The starting design is a 63-residue, three-helix minibinder, modelled against a mostly helical surface of an antitoxin Xre/MbcA/ParS-like toxin-binding domain-containing protein from the Telluria group. All structures and outcomes here are computed, with nothing measured at the bench.

Target sequence: MAGDDPITPDAFAALQARAKQQSRKAQAYYTVMHEVRGILGSDDAANVWMNEAQPALGGRTAAEAVGEGREDEVLAYVRTLKK

Starting binder: SSYLEQLKSIFDDFEGELKSSPEVFEFQKEQLRKISKAKKKLKQQGMPDQGLAVLEAFLKALQ

Predicted complex (target, then binder):
């Protein structure tokens, strides 16, 4: 009983907010890979690129940057590659 | 351990695995499968409906 705390309204709101944030990260990761695939011409090349360190991302990979909550930086960078 | 800690662990694992740079389609399929199994197990254990609703919303958003 003491070890099964109920989910309070504040805790529920915090978890819901975290779930929305992580859903956005996953969707950004998918969007980035789709755009890179269009630039590089294959799924395999896009996946390799997603896992390579990028100087424009401070030496991080695109996947790492998205996981850190920097997906807007990644999307902006990827779109410069197209143009 | 509390249901809050178990929910946090699920999201911590998801974030960590996303950062480890998996294949995009395999990552999403694996996470959907893993989180669905975790939700079923937690429901059988008696997790409150509020926690199950968080997981349901997350699963829908990942699809």
């Amino acid at each position: 009983m003491a070890g099964d705390d109920p989910i309070t309204p504040d805790a529920f709101a915090a978890l819901q907010a975290r779930a929305k944030q992580q859903s956005r990260k996953a969707q950004a990761y998918y969007t980035v890979m789709h755009e890179v695939r269009g630039i590089l011409g294959s799924d395999d090349a896009a996946n390799v690129w997603m896992n390579e360190a990028q100087p424009a991302l401070g030496g991080r990979t695109a996947a790492e940057a998205v996981g850190e909550g920097r997906e807007d930086e990644v999307l902006a960078y990827v779109r410069t590659l197209k143009k | 351990s509390s249901y809050l800690e178990q929910l946090k662990s699920i999201f911590d694992d998801f974030e960590g695995e996303l950062k480890s740079s998996p294949e995009v389609f395999e990552f999403q399929k694996e996470q959907l499968r893993k989180i669905s199994k975790a939700k079923k197990k937690l429901k059988q254990q008696g997790m409150p409906d509020q926690g199950l609703a968080v997981l349901e919303a997350f699963l829908k958003a990942l699809q």

Binder helix 1 lays L4, L7, F11, F14 and L18 along the target from I7 to Y29, while its D12 and E15 form salt bridges with target R18. In the following loop, binder S21 and E23 hydrogen-bond to target N51 and N47, respectively. V24 of binder helix 2 rests on target Y29 and M33, and helix 3 lines the stretch from target F12 to Q27. Each design is built on, and compared with, the best one so far, called the parent.

## Design 1: K8->E

K8->E, in helix 1, is predicted to strengthen binding. Both side chains only graze target L15 and R18, and binder F11 loses a backbone hydrogen bond to target Q22. The likely benefit is electrostatic, since a negative charge replaces a positive one near the arginine. E8 is carried forward.

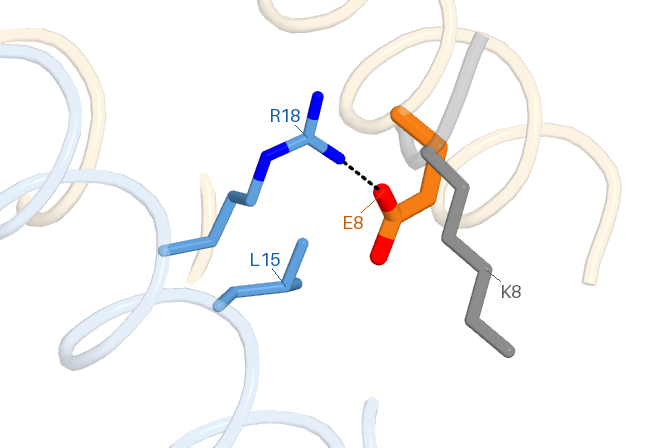
K8->E beside target L15 and R18, with the old side chain gray, the new one orange and target residues blue. Only one of the repeated predictions is pictured each time, with dashes for its possible hydrogen bonds; the text goes by what most predictions agree on, which may be fewer bonds.

## Design 2: L62->V

L62->V, near the end of helix 3, is predicted to be severely damaging. The leucine only brushes target A26, yet the variant has no reliable placement on the target. That slight contact does not explain the result, though valine's poorer fit to a helix may contribute.

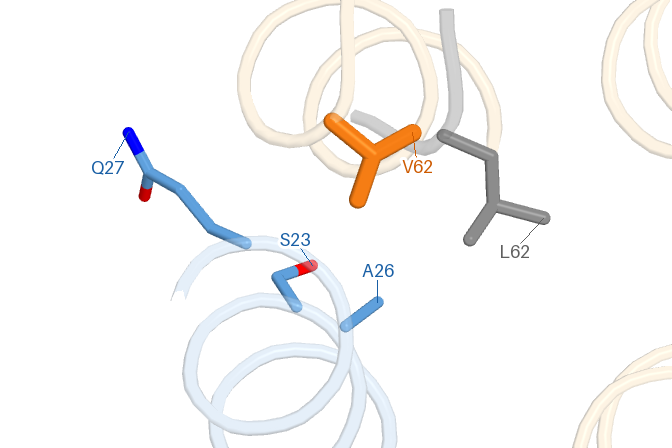
L62->V near target S23, A26 and Q27.

## Design 3: Y3->W, L4->Y, G16->K

With Y3->W, L4->Y and G16->K in helix 1, the design is predicted to bind far worse. In the parent, L4 sits against target A11 and L15, while Y3 and G16 make no lasting contact. The variant cannot be placed with confidence. A bulkier, more polar tyrosine may suit the leucine's hydrophobic patch poorly, but the edits are not separated.

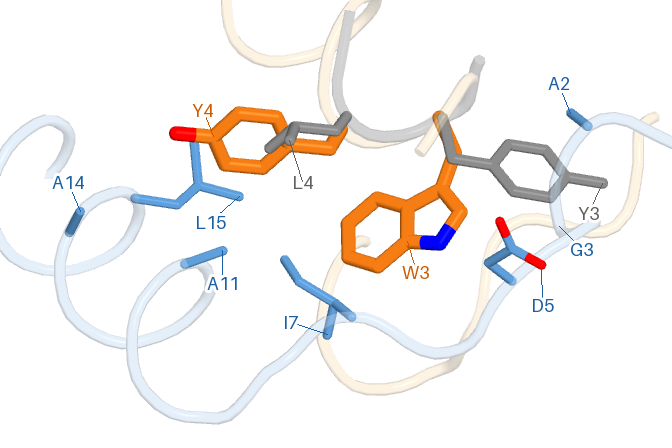
Y3->W and L4->Y near target D5, I7, A11 and L15.

## Design 4: Y3->W, G16->K, E23->N

Y3->W and G16->K, now joined by the loop edit E23->N, are predicted to be highly advantageous. W3 skims target G3, D4 and D5, and K16 has no steady partner. E23 lay against target N47 and close to the like charge of target D44; neutral N23 only grazes N47 and plausibly relieves that repulsion. Elsewhere, binder K19 gains contact with target E64, binder F25 with target A46, and binder L62 a backbone hydrogen bond with target Y30.

All three edits enter the parent. The contrast with design 3 could come from keeping L4, adding N23, or both.

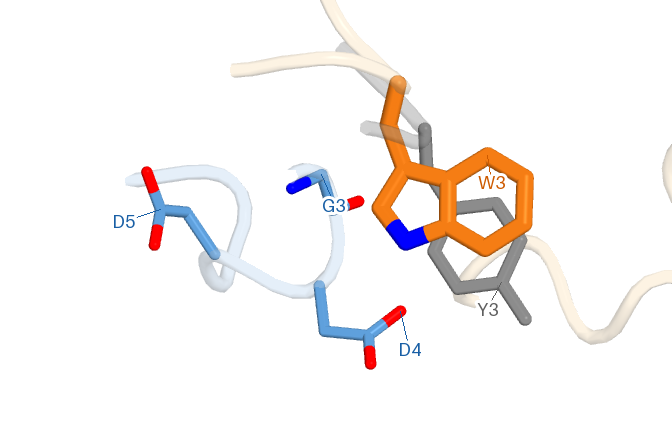
Y3->W beside target G3, D4 and D5.

## Design 5: L18->V, F27->L, A61->G

One edit in each helix, L18->V, F27->L and A61->G, gives a design predicted to bind much worse. L18 spans target K25, Y29 and V66, whereas V18 reaches only Y29. L27 gives up the phenylalanine's contact with target Y29, and G61 loses the alanine's contacts with target S23 and Q27. The binder shifts, and its E15 no longer pairs with target R18. Shrinking three side chains probably leaves the interface underfilled.

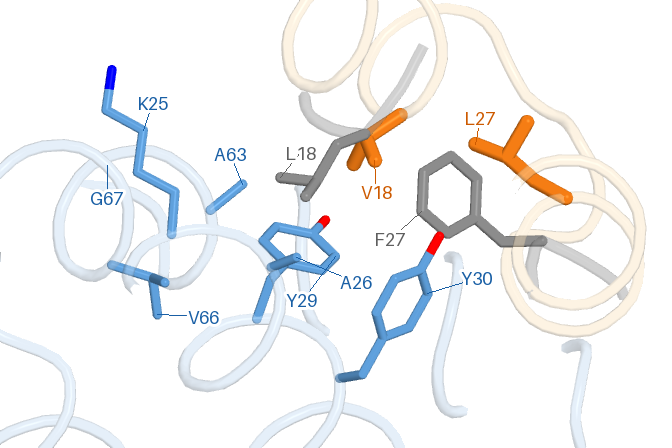
L18->V and F27->L around target K25, Y29, Y30 and V66.

## Design 6: W3->Y, L4->F, Q31->F

Together, W3->Y, L4->F and Q31->F are predicted to weaken binding sharply. No dependable complex emerges. The parent's L4 nestles among target I7, A11 and L15, while W3 makes only light contact and Q31, in helix 2, has no steady partner. An aromatic ring at position 4 is again a suspect.

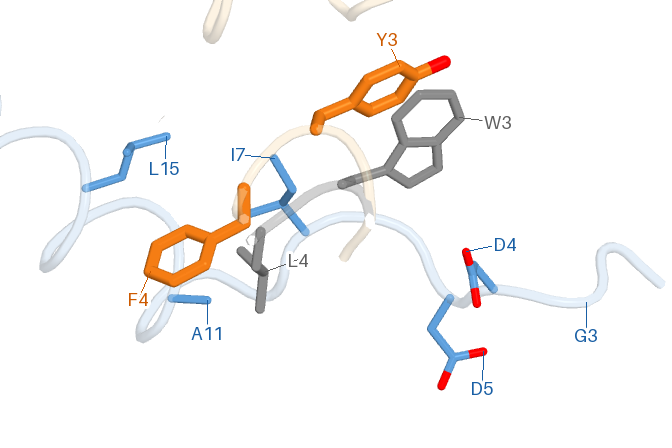
L4->F and W3->Y near target D4, D5, I7, A11 and L15.

## Design 7: F11->Y, N23->K, Q50->E

The set F11->Y, N23->K and Q50->E is predicted to be very damaging. In the middle of helix 1, Y11 keeps target R18 and A19 but trades Q22 for L15. K23 still grazes target N47, and E50 still lies on target F12. Binder S21 and L62 lose their backbone hydrogen bonds to the target. A hydroxyl at a packed position or a charge against a phenylalanine could each be costly.

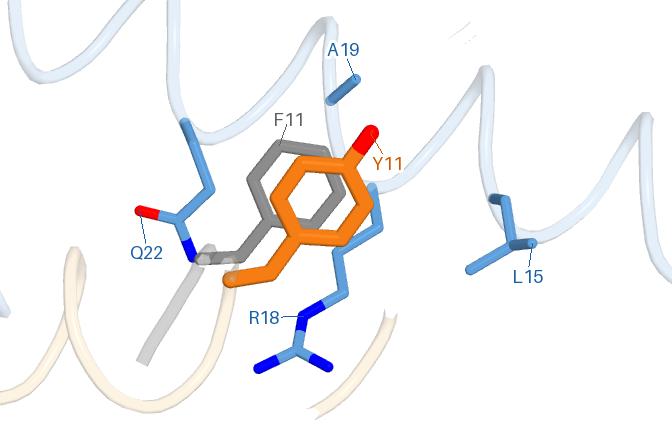
F11->Y among target L15, R18, A19 and Q22.

## Design 8: W3->P

W3->P is predicted to be tolerated, leaving binding about the same. Light contact with target G3, D4 and D5 narrows to D5 alone. The large ring therefore seems dispensable, and proline is often accepted in a helix's first turn. The parent keeps W3.

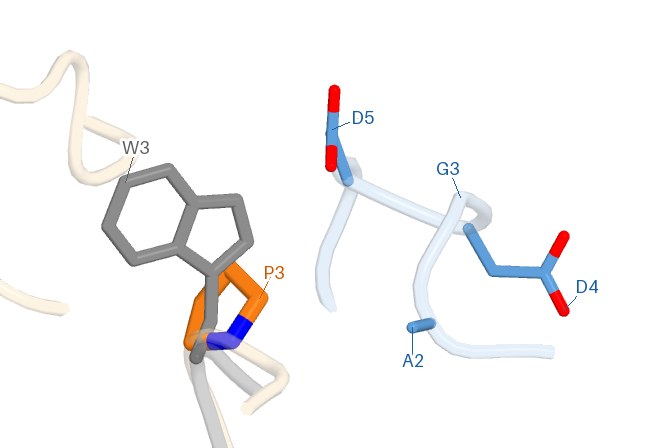
W3->P beside target A2, G3, D4 and D5.

## Design 9: V24->F, Q50->M, F58->T

A design carrying V24->F, Q50->M and F58->T is predicted to bind far worse. Its position on the target becomes uncertain. In the parent, V24 fits among target Y29, M33, N47 and M50, Q50 lies on target F12, and F58 covers target Q22 and S23. Phenylalanine may overfill the valine's site, and threonine may leave too little bulk at 58.

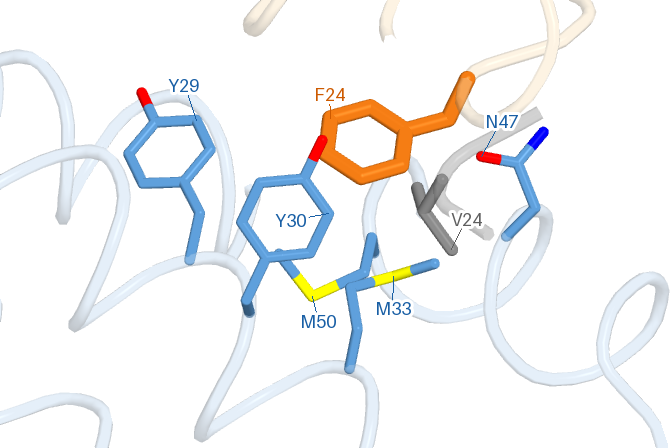
V24->F among target Y29, Y30, M33, N47 and M50.

## Design 10: L7->Y, D12->E, L62->Q

Combining L7->Y, D12->E and L62->Q is predicted to weaken binding greatly. The edits touch L7's packing against target L15, D12's salt bridge to target R18 and L62's backbone hydrogen bond to target Y30. Without a trustworthy model of the variant, the cause stays open, though replacing two leucines with more polar residues looks more disruptive than lengthening an acid.

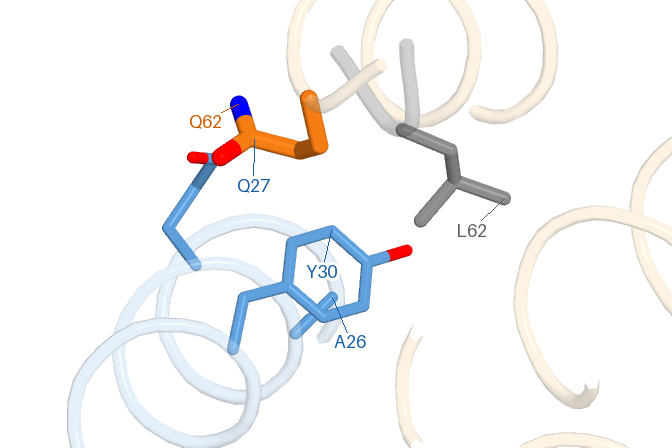
L62->Q laid onto the parent's pose, near target A26, Q27 and Y30.

## Design 11: L4->Y, E8->R, D13->E

In helix 1, L4->Y, E8->R and D13->E are jointly predicted to be strongly damaging. Y4 retains target A11 and L15 but loses I7. In this parent E8 forms a salt bridge with target R18, which R8 replaces with a glancing contact between like charges. Position 13 has no steady contact either way, and binder K19 and L62 lose their links to target E64 and Y30. Both the charge reversal and the tyrosine are plausible causes.

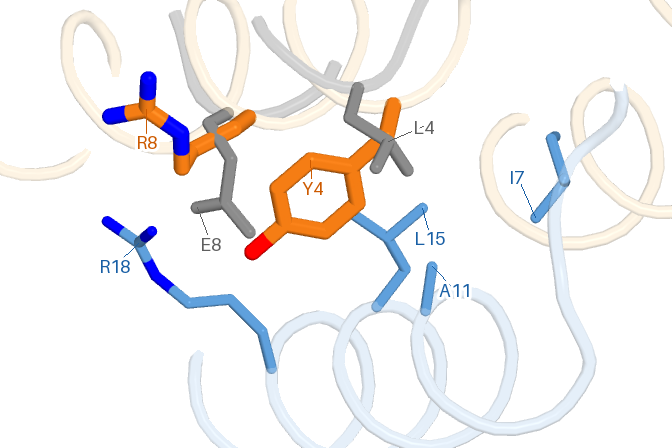
L4->Y and E8->R beside target I7, A11, L15 and R18.

## Design 12: E15->D

E15->D, in helix 1, is predicted to weaken binding. Aspartate preserves the salt bridges to target R18 and K25 and the hydrogen bond to target Q22. Farther away, binder W3 gains target I7, but binder L4, K19 and P48 lose target A11, E64 and I7, respectively. The shorter acid may reach the same partners at the expense of packing elsewhere.

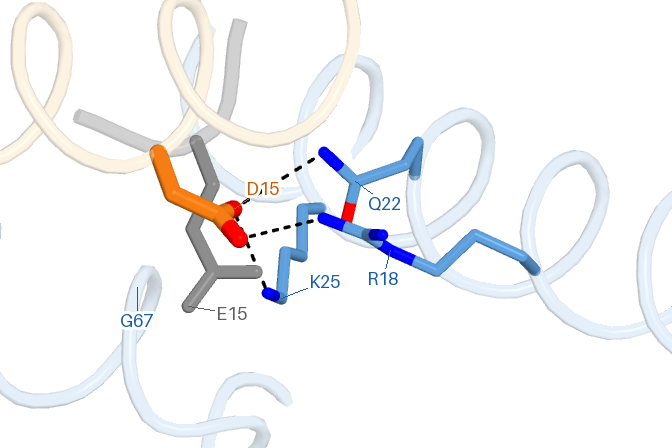
E15->D with target R18, Q22 and K25.

## Design 13: F25->R, Q28->F, Q50->K

After F25->R, Q28->F and Q50->K, the design is predicted to bind much worse. In the parent's helix 2, F25 spreads over target M33, H34, R37, D43 and A46, and Q28 meets target Y30; in helix 3, Q50 meets target F12. The variant finds no convincing binding position. Repulsion between R25 and target R37 is one possibility, and crowding by F28 another.

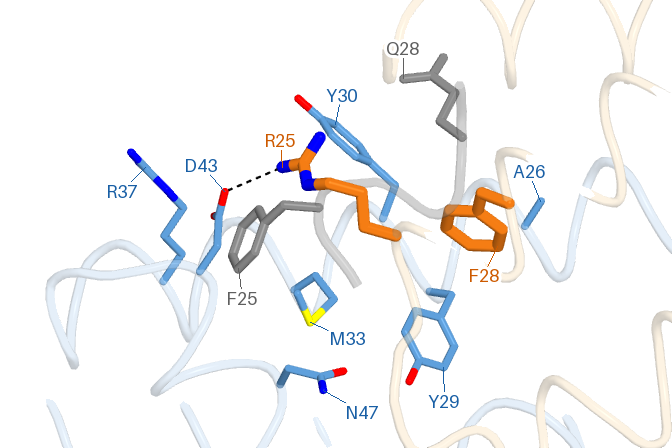
F25->R and Q28->F near target Y30, M33, R37 and D43.

## Design 14: E8->M, S20->A, F25->H

With E8->M, S20->A and F25->H, the design is predicted to bind better. M8 exchanges the salt bridge to target R18 for packing against target L15 and R18. A20, like the serine, has no steady contact, and H25 gives up the phenylalanine's broad footprint. Binder W3 gains target I7, binder F11 gains target L15, and binder S21 hydrogen-bonds to target Y29, while binder L4 and P48 lose target A11 and I7.

Methionine's hydrophobic packing and alanine's preference for helices may outweigh the losses, though no edit can be credited alone. All three are carried forward.

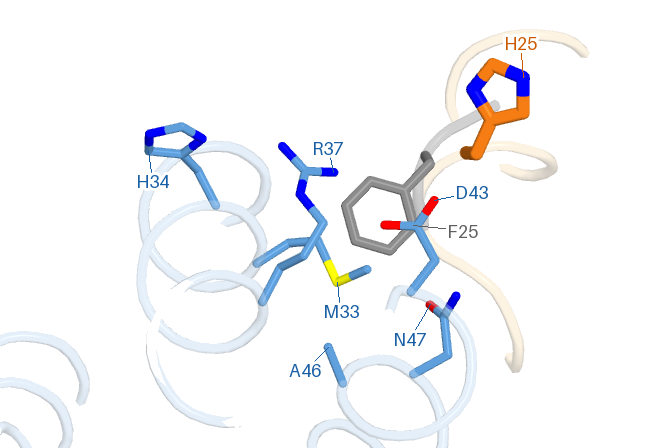
F25->H near target M33, H34, R37, D43 and A46.

## Design 15: L4->M, V54->I, A61->M

L4->M, V54->I and A61->M together are predicted to be severely damaging. The parent's L4 touches target I7 and L15, V54 touches target F12 and L15, and A61 sits against target S23. The variant has no reliable bound arrangement. The largest size increase is at 61, where methionine may hold helix 3 away from the target.

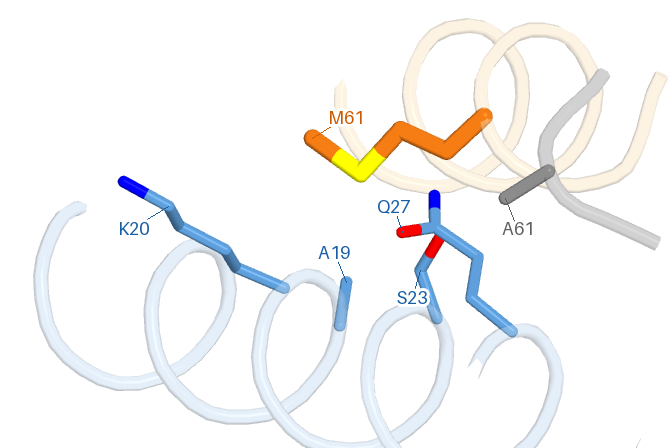
A61->M near target A19, K20, S23 and Q27.

## Design 16: D12->K, F14->Y, F58->Y

Introducing D12->K, F14->Y and F58->Y is predicted to weaken binding substantially. The complex can no longer be modelled with confidence. Lysine reverses the charge that paired with target R18. The tyrosines add hydroxyls where F14 lay on target Q22 and A26, and F58 on target Q22 and S23. Repulsion, crowding or both could be responsible.

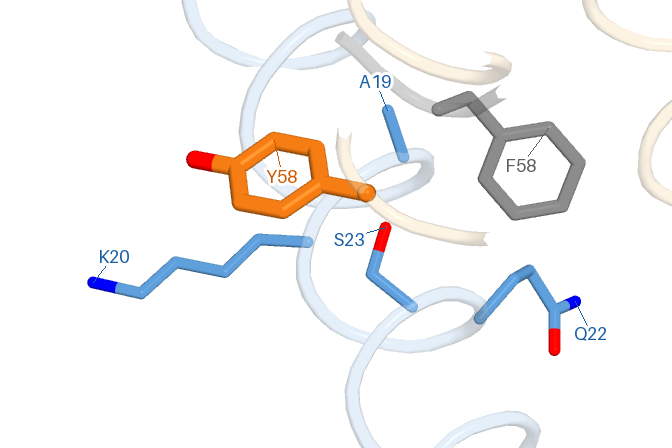
F58->Y laid onto the parent's pose, beside target A19, K20, Q22 and S23.

## Design 17: D12->F, K19->Q, A61->L

The design with D12->F, K19->Q and A61->L is predicted to bind far worse. F12 removes the binder acid paired with target R18, Q19 removes a positive charge lying against target E64, G67 and E68, and L61 adds bulk facing target S23. Any of these could matter, and the variant's placement is too uncertain to tell them apart.

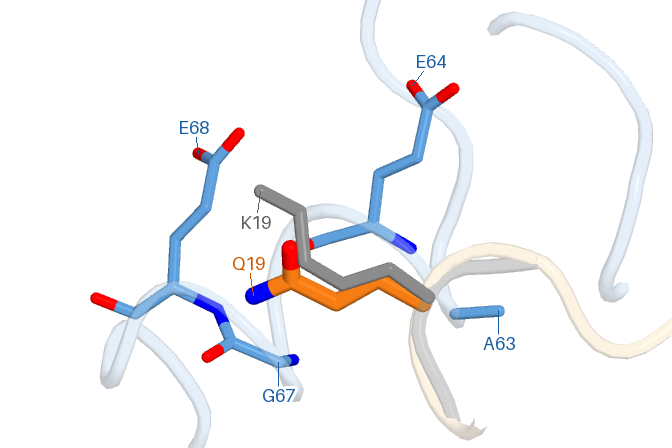
K19->Q laid onto the parent's pose, near target A63, E64, G67 and E68.

## The best design

Design 14 ranks highest and is predicted to bind far better than the start, with a confidently modelled interface. It differs from the start by Y3->W, K8->M, G16->K, S20->A, E23->N and F25->H.

Its sequence: SSWLEQLMSIFDDFEKELKASPNVHEFQKEQLRKISKAKKKLKQQGMPDQGLAVLEAFLKALQ

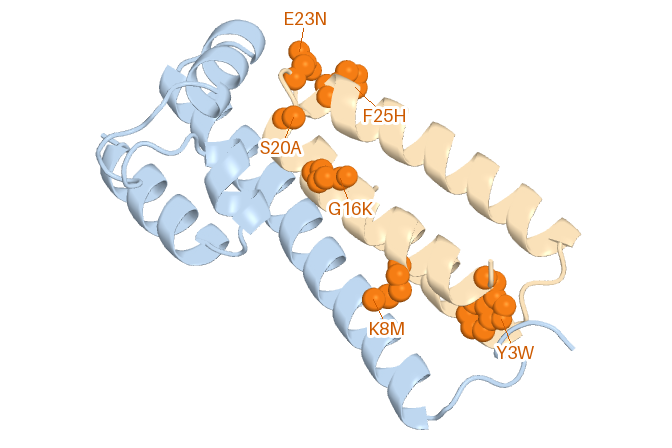
The whole complex, with the target pale blue, the binder pale orange and side chains that differ from the start as orange spheres.

## What this target wants

The predictions favor a hydrophobic stripe on binder helix 1, made of L4, L7, M8, F11, F14 and L18, running along the target from I7 to Y29. Complementary charges flank it: binder D12 at target R18, binder E15 at target K25, and binder K19 near target E64 and E68. Single edits favor glutamate over aspartate at 15 and over lysine at 8, where methionine also appears suitable.

The favored loop has a neutral residue at 23 and leads into a compact V24 against target Y29, Y30 and M33, with binder F27 and Q28 meeting the two tyrosines. On helix 3, the predictions favor keeping Q50 and V54 over target F12, F58 and a small A61 at target S23, and leucine rather than valine at 62. Binder position 3 looks permissive, and position 25 need not touch the target.

The models argue against positive charge facing target R18, an acid near target D44, aromatic rings at binder position 4, extra bulk at 24 or 61, smaller side chains at 18 and 27, and tyrosine in place of F11, F14 or F58. Most of these cautions are inferred from grouped edits, so they are less certain than the preferences shown by single edits.